# Reading substitutions in a minibinder against the LexA repressor

The target is the LexA repressor: MVKLTARQQQVLDFIRSSLEETGFPPTRAEIATELGFKSPNAAEEHLKALARKGAIEMMPGASRGLRIVEEANLGLPIIGRVAAGEPILAQEHINDYCEIPPSFFKPEADFLLEVHGDSMKDIGIMNGDFIAVHKMDTARNGQIIVARVGEEVTVKRYQKNRNHVTLFPENEDYQPIEVDLKKTEFAVEGLYVGVVRRS

The starting binder is: QDPDIDTLYIISAHEGNVTEYLFIYDAKKGTLTISWNAYPLDGSPPEVDEEEVLRYILELLPIFIKQVIRRRAALAQ

Structure prediction before any mutation:
């Protein structure tokens, strides 16, 4: 966290307000007028102080050459292998982030999950794909979900009848997984909402 | 994995409707190809909102370009 003096914070707040209101950073003259500095050169000295503290970047040769340094939006977390019995979103499972906006998927995605194997290939999910997942704890019959069965996580088509859940692959080479809810821990972890595959 | 070809393939699956997007950059040819397709759940002709598709392409294109730039920088190392 960057520690700023009260005056430095006022300058930063004005830069931010100008960006939000007009789409452009203010000039040194505008800063001096708004904040009561004696000259644009006095405003420049405050800007240099902000830059030394890492709060802004100054681009030479441009009167509006200011940029606020903000933490980058990391995007959707990409979950690799999930250790048996551990929560999917444990920090050690996050391999990277993807910049695709969550709202591209409907409902919005909360994470991407790396697929291992080909049990869902008939609906276009291939080994090494990232599936987009909307986190939720319930499902309707026929939905494709991320499920936890005991300690293991899997992607399958969901069907529940009373106390029995059947998880269907989308590949004829695989057998359904039968779950007796009275005997085996079962949870819906989320809804499949899409695929990301990149080189 | 061809070092001269960059791809991004994205599927949005919503209420049984699938829309897929494919971006391909071919560095040897100097081409960028964008294609899309839609698959309805029940075999009916797809109901496609072409304006929405074009808006999504506009949103995805900068992401793809960044991916291309990053990957090629990594290959040059």
């Amino acid at each position: 966290m960057v520690k700023l003096t009260a005056r430095q914070q006022q300058v930063l707040d004005f830069i931010r307000s100008s960006l939000e209101e007009t789409g452009f950073p203010p000039t040194r003259a505008e800063i001096a007028t708004e904040l009561g500095f004696k000259s644009p050169n006095a405003a420049e000295e405050h800007l240099k102080a902000l830059a030394r503290k890492g709060a802004i970047e100054m681009m030479p040769g441009a009167s509006r050459g200011l940029r606020i340094v903000e933490e980058a939006n990391l995007g959707l977390p990409i979950i690799g292998r999930v250790a048996a019995g551990e929560p999917i979103l444990a920090q050690e499972h996050i391999n990277d982030y993807c910049e695709i906006p969550p709202s591209f998927f409907k409902p919005e995605a909360d994470f991407l999950l790396e697929v291992h194997g080909d049990s869902m290939k008939d609906i276009g999910i291939m080994n090494g794909d990232f599936i987009a997942v909307h986190k939720m704890d319930t499902a309707r019959n026929g939905q494709i979900i991320v499920a936890r069965v005991g300690e293991e996580v899997t992607v399958k088509r969901y069907q529940k009848n009373r106390n029995h859940v059947t998880l269907f692959p989308e590949n004829e080479d695989y057998q359904p997984i039968e779950v007796d809810l009275k005997k085996t821990e079962f949870a819906v972890e989320g809804l499949y909402v899409g695929v990301v595959r990149r080189s | 994995q061809d070092p001269d070809i960059d791809t991004l393939y994205i599927i949005s699956a919503h209420e049984g409707n699938v829309t897929e997007y494919l971006f391909i950059y071919d560095a040897k040819k100097g081409t960028l190809t964008i294609s899309w397709n839609a698959y309805p759940l029940d075999g009916s002709p797809p109901e496609v909102d072409e304006e929405e598709v074009l808006r999504y392409i506009l949103e995805l294109l900068p992401i793809f370009i960044k991916q291309v730039i990053r990957r090629r920088a990594a290959l040059a190392q």

All structures and binding changes described here are computational predictions, not experimental observations.

## 1. I10V and E59I

In the starting binder, our first parent, Ile10 on the first strand rests against target Ile100, Phe104 and Phe105. Glu59, on the binder's helix, has no lasting partner.

The variant is predicted to bind better and becomes the parent. Val10 keeps both phenylalanine contacts, and Ile59 reaches target Pro101. A better fit at position 10, added nonpolar contact at 59, or both could be responsible.

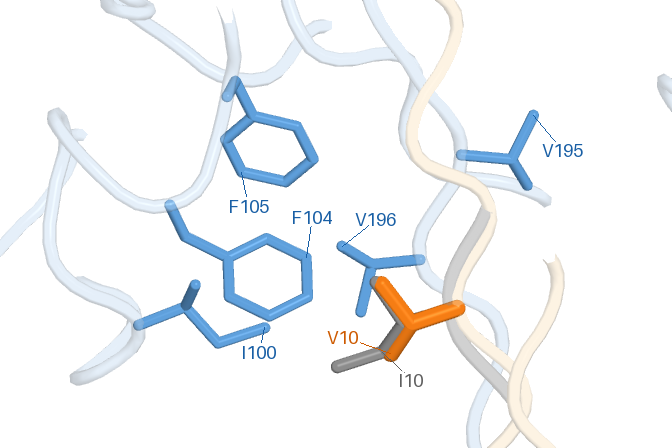
I10V beside target Ile100, Phe104 and Phe105, with the old side chain gray, the new one orange and target residues blue. Throughout, dashed lines are the polar contacts of just the one model drawn; the discussion ignores those that don't recur across predictions.

## 2. I11Y and L60Q

Binder Ile11 touches target Val195 and pairs with it through backbone hydrogen bonding. Helix residue Leu60 covers target Ile100 and Phe104.

This variant is a far weaker predicted binder than the parent and is dropped. Tyr11 retains only the backbone pairing, while Gln60 exchanges its nonpolar contacts for a hydrogen bond to the backbone of target Glu99. That bond probably cannot repay the lost hydrophobic packing.

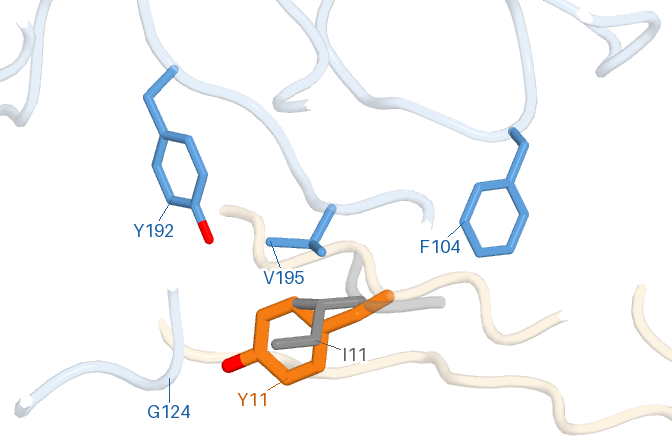
I11Y near target Tyr192 and Val195.

## 3. I11W, Y21L and Y56I

Binder Ile11 lies against target Val195. Tyr21, on the second strand, and Tyr56, on the helix, both touch target Phe104; Tyr56 also hydrogen-bonds to that residue's backbone and to target Lys106.

Computationally, the variant compares very unfavorably with the parent, which stays. Leu21 and Ile56 still touch Phe104, but Tyr56's hydrogen bonds are gone. Trp11 reaches target Tyr192 and Gly194, while binder Ala13 loses its backbone pairing with target Val193. The bulky indole may displace this end of the strand.

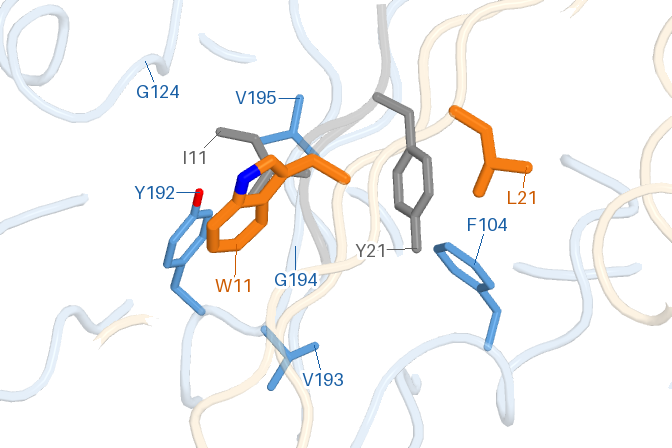
I11W and Y21L with target Phe104, Tyr192, Gly194 and Val195.

## 4. L8F and Y21I

Binder Leu8 only grazes target Val196, Arg197 and Arg198, whereas Tyr21 sits against target Phe104.

The variant is expected to bind worse and is set aside. Phe8 gains target Ile100 and Ile21 still meets Phe104, so the contacts offer no clear explanation. One possibility is that Phe104 prefers an aromatic neighbor at position 21.

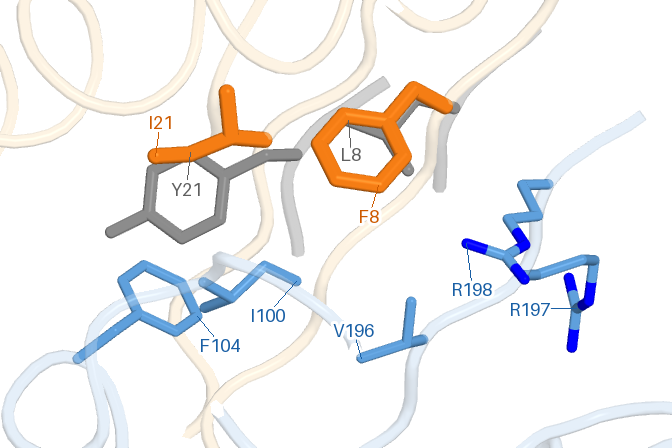
L8F and Y21I with target Ile100, Phe104 and Arg198.

## 5. Y9F, S12T and Q67L

Binder Tyr9 leans on target Arg197 and pairs with its backbone. Ser12 skims target Phe104 and Val193, and helix residue Gln67 touches target Arg198.

Predicted binding is essentially no different, so the parent remains. Phe9 and Leu67 preserve the old contacts, and Thr12 settles against target Phe104 and Phe105. Neither the Tyr9 hydroxyl nor the Gln67 amide seems essential.

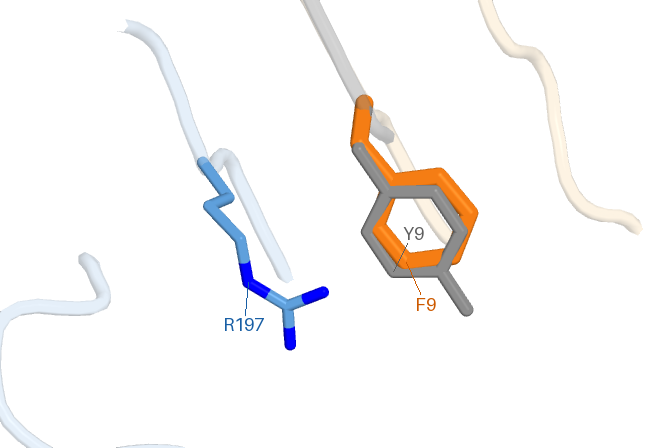
Y9F beside target Arg197.

## 6. V10F, I11V and A13F

Along the binder's first strand, Val10 meets target Phe104 and Phe105, and Ile11 meets target Val195. Ala13 touches target Tyr192 and pairs with Val193.

Modelled binding is much less favorable than the parent's, and the variant is discarded. Phe10 adds target Ile100 and Val11 keeps the old contacts, but Phe13 loses the backbone pairing. Binder Tyr21 also leaves Phe104. The new rings may be too large to let the strand lie flush.

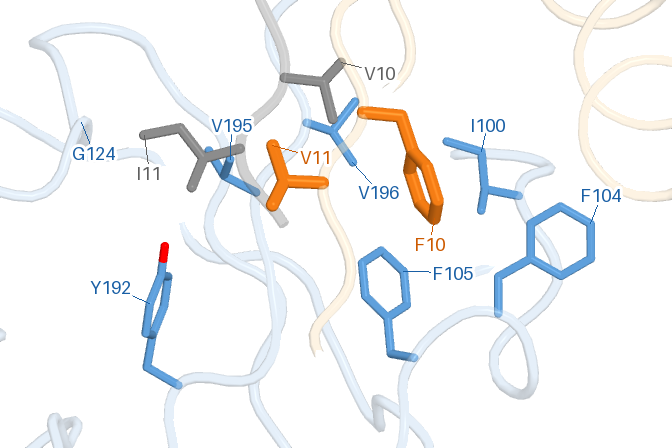
V10F and I11V with target Ile100, Phe104, Phe105 and Val195.

## 7. Y21W and I63Y

Binder Tyr21 contacts target Phe104, and helix residue Ile63 lies across target Glu99 and Ile100.

The variant is predicted to bind about equally, leaving the parent in place. Trp21 holds Phe104, consistent with this position accepting a large ring. Tyr63 touches target Cys98 and Ile100 and hydrogen-bonds to Arg198. A salt bridge forms between binder Glu15 and target Arg140, while another, between binder Lys66 and Glu99, disappears. Gains and losses may cancel.

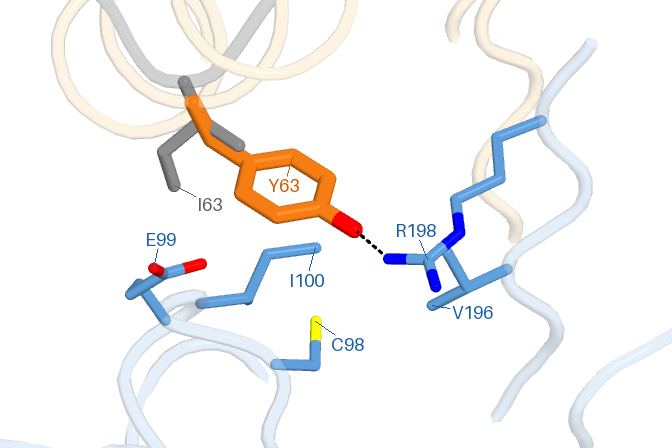
I63Y among target Cys98, Glu99, Ile100 and Arg198.

## 8. V10I and H14Q

Binder Val10 sits against target Phe104 and Phe105. Further along the strand, His14 touches target Lys106 and hydrogen-bonds to its backbone.

This variant is a weaker predicted binder than the parent and is not kept. Ile10 regains target Ile100, while Gln14 stays beside Lys106 without the hydrogen bond. Either that missing bond or the extra bulk at position 10 could account for the decline.

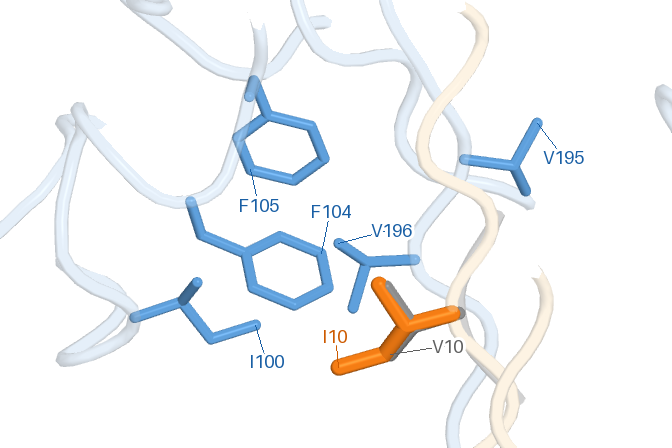
V10I beside target Ile100, Phe104 and Phe105.

## 9. T7I, V10K and R71H

Binder Thr7 pairs with the backbone of target Ser199, which helix residue Arg71 only brushes. Val10 faces target Phe104 and Phe105.

Computed binding falls far below that of the parent, which is retained. Ile7 scarcely reaches Ser199, His71 has no stable partner, and the binder shifts. Lys10 now pairs with the backbone of target Arg197 in place of binder Tyr9, bringing two positive charges close together. The strand probably slips to avoid burying a charge against the phenylalanines.

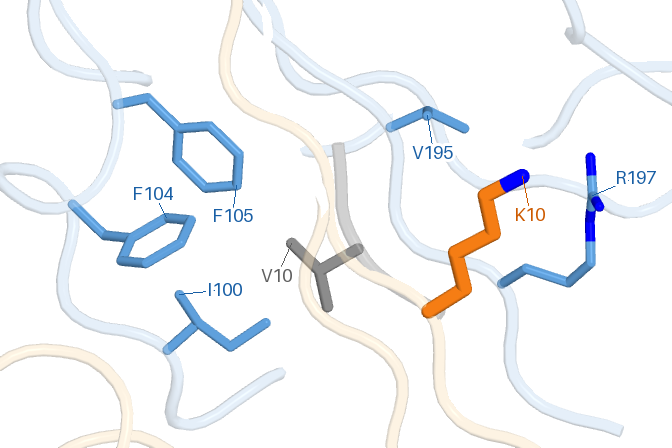
V10K with target Phe104, Phe105 and Arg197.

## 10. T7F, V10S and Q67Y

In the parent, Thr7 pairs with target Ser199, Val10 touches target Phe104 and Phe105, and Gln67 rests on target Arg198.

The variant is expected to bind far worse and is dropped. Phe7 spreads over target Arg197 through Ser199, and Tyr67 adds hydrogen bonds to Ser199, but Ser10 loses Phe105. Extra contacts at the edge apparently cannot compensate for a small polar residue in the hydrophobic center.

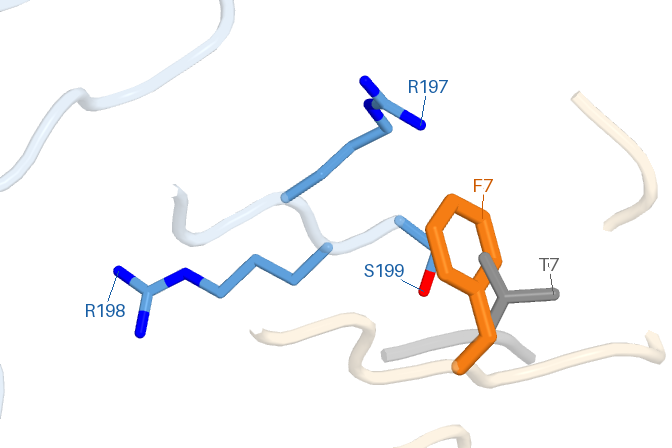
T7F alongside target Arg197, Arg198 and Ser199.

## 11. L8F and Y56S

Binder Leu8 sits loosely by target Val196 through Arg198. Tyr56 touches target Phe104 and hydrogen-bonds to its backbone and to target Lys106.

In predicted binding, the variant roughly matches the parent, which stays. Phe8 engages target Ile100 and Arg198, while Ser56 touches Phe104 without either hydrogen bond. Those bonds may be dispensable, or Phe8 may offset their loss.

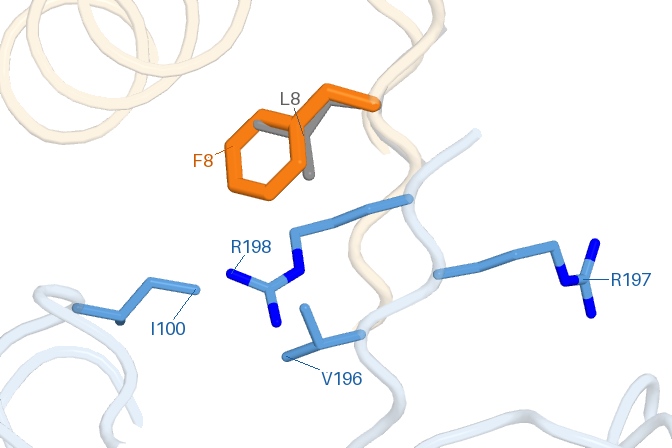
L8F near target Ile100 and Arg198.

## 12. L60Y and K66R

On the binder's helix, Leu60 covers target Ile100 and Phe104, and Lys66 forms a salt bridge with target Glu99.

Computationally, this variant fares much worse than the parent and is set aside. Both new residues keep the same partners, so the contacts alone do not explain why. Because arginine preserves the charge, the likelier cause is tyrosine fitting poorly into a space suited to leucine.

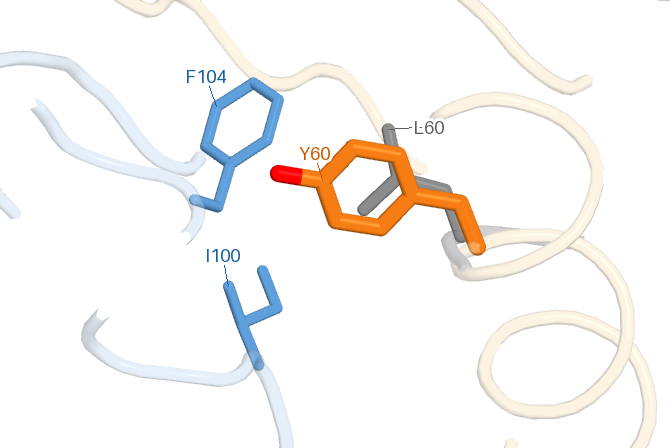
L60Y against target Ile100 and Phe104.

## 13. D4N and A13N

Asp4, in a binder loop, makes no persistent target contact. Ala13 touches target Tyr192 and pairs with Val193.

The variant is predicted to bind about as well as the parent and does not replace it. Asn4 remains unengaged and Asn13 keeps both interactions, although binder His14 loses its hydrogen bond to target Lys106. Position 13 seems to have room for a modest polar side chain, and the His14 bond may matter little by itself.

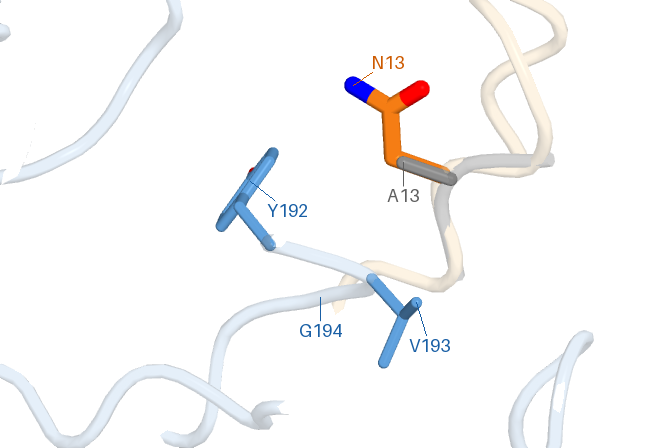
A13N beside target Tyr192, Val193 and Gly194.

## 14. T7Q and Y9W

Binder Thr7 hydrogen-bonds through its backbone to both the backbone and side chain of target Ser199. Tyr9 pairs with and leans on target Arg197.

The variant is a weaker binder in the model, so the parent stands. Gln7 keeps only the backbone pairing, while Trp9 adds contact with target Val195. Threonine's branched side chain favors strands, so replacing it may loosen this end, though tryptophan's bulk could also contribute.

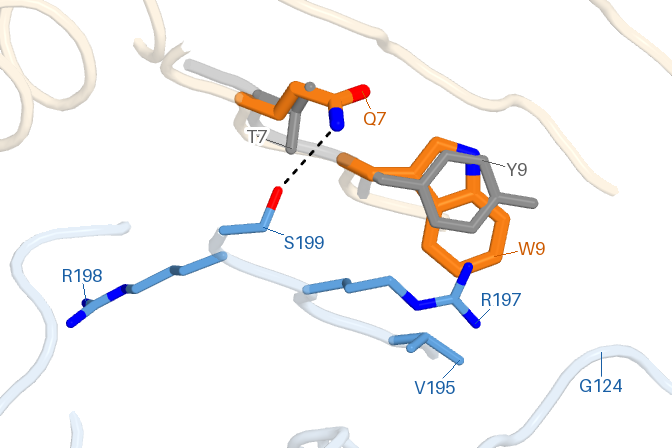
Y9W and T7Q with target Val195, Arg197 and Ser199.

## 15. A13I, E52Q and L60M

Binder Ala13 meets target Tyr192 and Val193. On the helix, Glu52 forms a salt bridge with target Lys106, and Leu60 touches target Ile100 and Phe104.

Computed binding is far less favorable, and the parent is kept. Ile13 and Met60 retain the old partners, but neutral Gln52 loses the salt bridge. That loss may matter, as may a poorer fit of flexible methionine or larger isoleucine; these effects cannot be separated here.

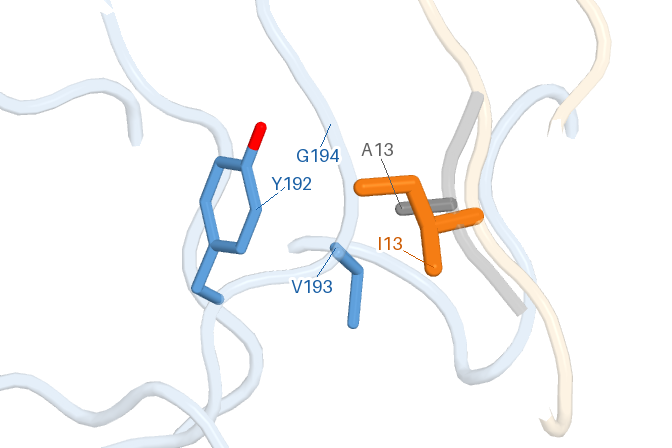
A13I beside target Tyr192, Val193 and Gly194.

## 16. Y9E, L60P and Q67L

Binder Tyr9 lies along target Arg197, Leu60 against target Ile100 and Phe104, and Gln67 against target Arg198.

The variant is predicted to bind far worse and is discarded. It cannot be placed reliably on the target, so there are no new contacts to interpret. Proline is the main suspect, since it lacks the backbone hydrogen a helix needs and removes leucine's packing surface. Losing the Tyr9 ring may add to the cost.

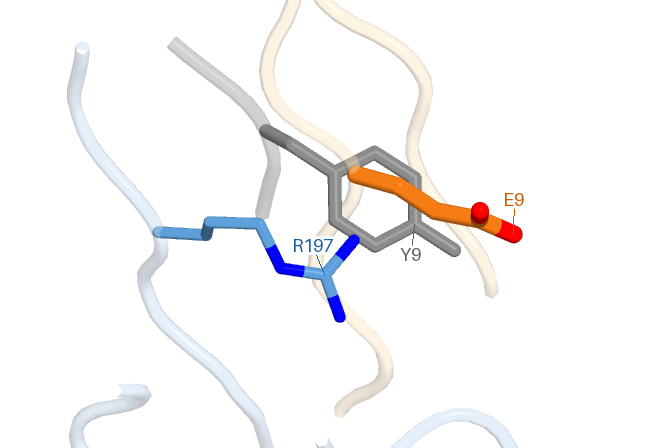
Y9E near target Arg197, with the variant laid onto the parent's pose.

## 17. A13V and R71E

Binder Ala13 contacts target Tyr192 and pairs with Val193, while Arg71 hardly reaches target Ser199.

Predicted binding is about the same, and the parent is unchanged. Val13 preserves the old interactions and adds packing against Val193, while Glu71 finds no regular partner. A small branched residue appears acceptable at 13, and position 71 is probably too peripheral for its charge to count for much.

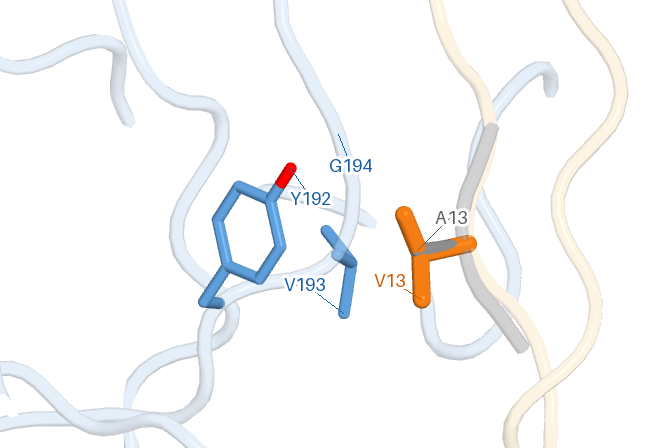
A13V beside target Tyr192, Val193 and Gly194.

## 18. I11L, L41E and K66R

Binder Ile11 touches and pairs with target Val195. Loop residue Leu41 has no lasting target contact, and Lys66 forms a salt bridge with target Glu99.

Computationally, the variant compares favorably with the parent and replaces it. Leu11 and Arg66 maintain the old interactions, while Glu41 forms a new salt bridge with target Arg157. Binder Leu8, Tyr9 and Val10 also gain packing against target Arg198, Val195 and Ile100, respectively. The added charge pair and a better-seated strand are both plausible causes, but no substitution can be credited alone.

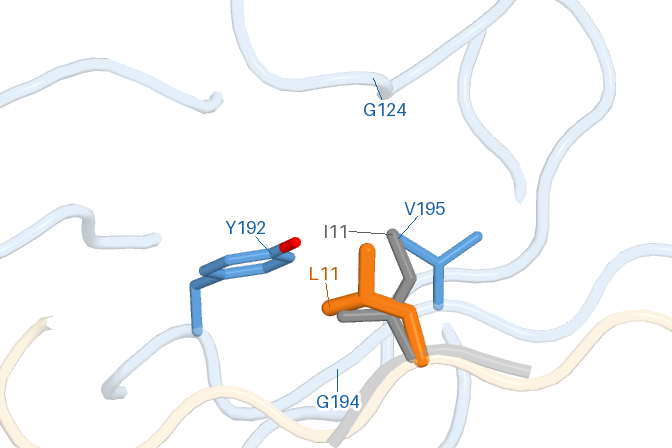
I11L with target Tyr192, Gly194 and Val195.

## The best design and what LexA favors

Variant 18 ranks highest, with far better predicted binding than the start and a confidently modelled interface. It carries I10V, I11L, L41E, E59I and K66R.

Its sequence is: QDPDIDTLYVLSAHEGNVTEYLFIYDAKKGTLTISWNAYPEDGSPPEVDEEEVLRYILILLPIFIRQVIRRRAALAQ

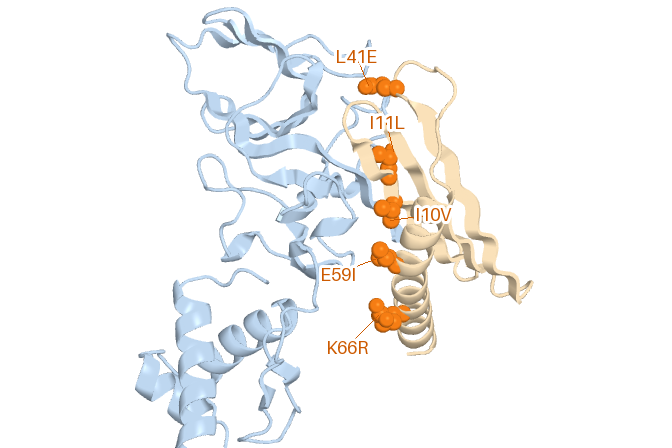
The final complex, with the target pale blue, the binder pale orange and side chains that differ from the start as orange spheres.

The predictions favor a binder strand whose positions 7, 9, 11 and 13 pair with the backbones of target Ser199, Arg197, Val195 and Val193. Suitable side chains are threonine at 7, tyrosine or phenylalanine at 9, leucine or isoleucine at 11, and something fairly small at 13.

They also favor close hydrophobic coverage of target Ile100, Pro101, Phe104 and Phe105, supplied by binder Val10, Ile59, Leu60 and Ile63, with an aromatic ring at 21. Around this center, the best design matches charges: binder Glu15 and Glu41 meet target Arg140 and Arg157, and binder Arg66 and Arg70 meet target Glu99.

Because substitutions come in groups, the warnings are inferences. The predictions argue against charged, polar or bulky residues at 10, aromatic rings at 11 or 13, and replacing Leu60, even when the variant gains contacts elsewhere.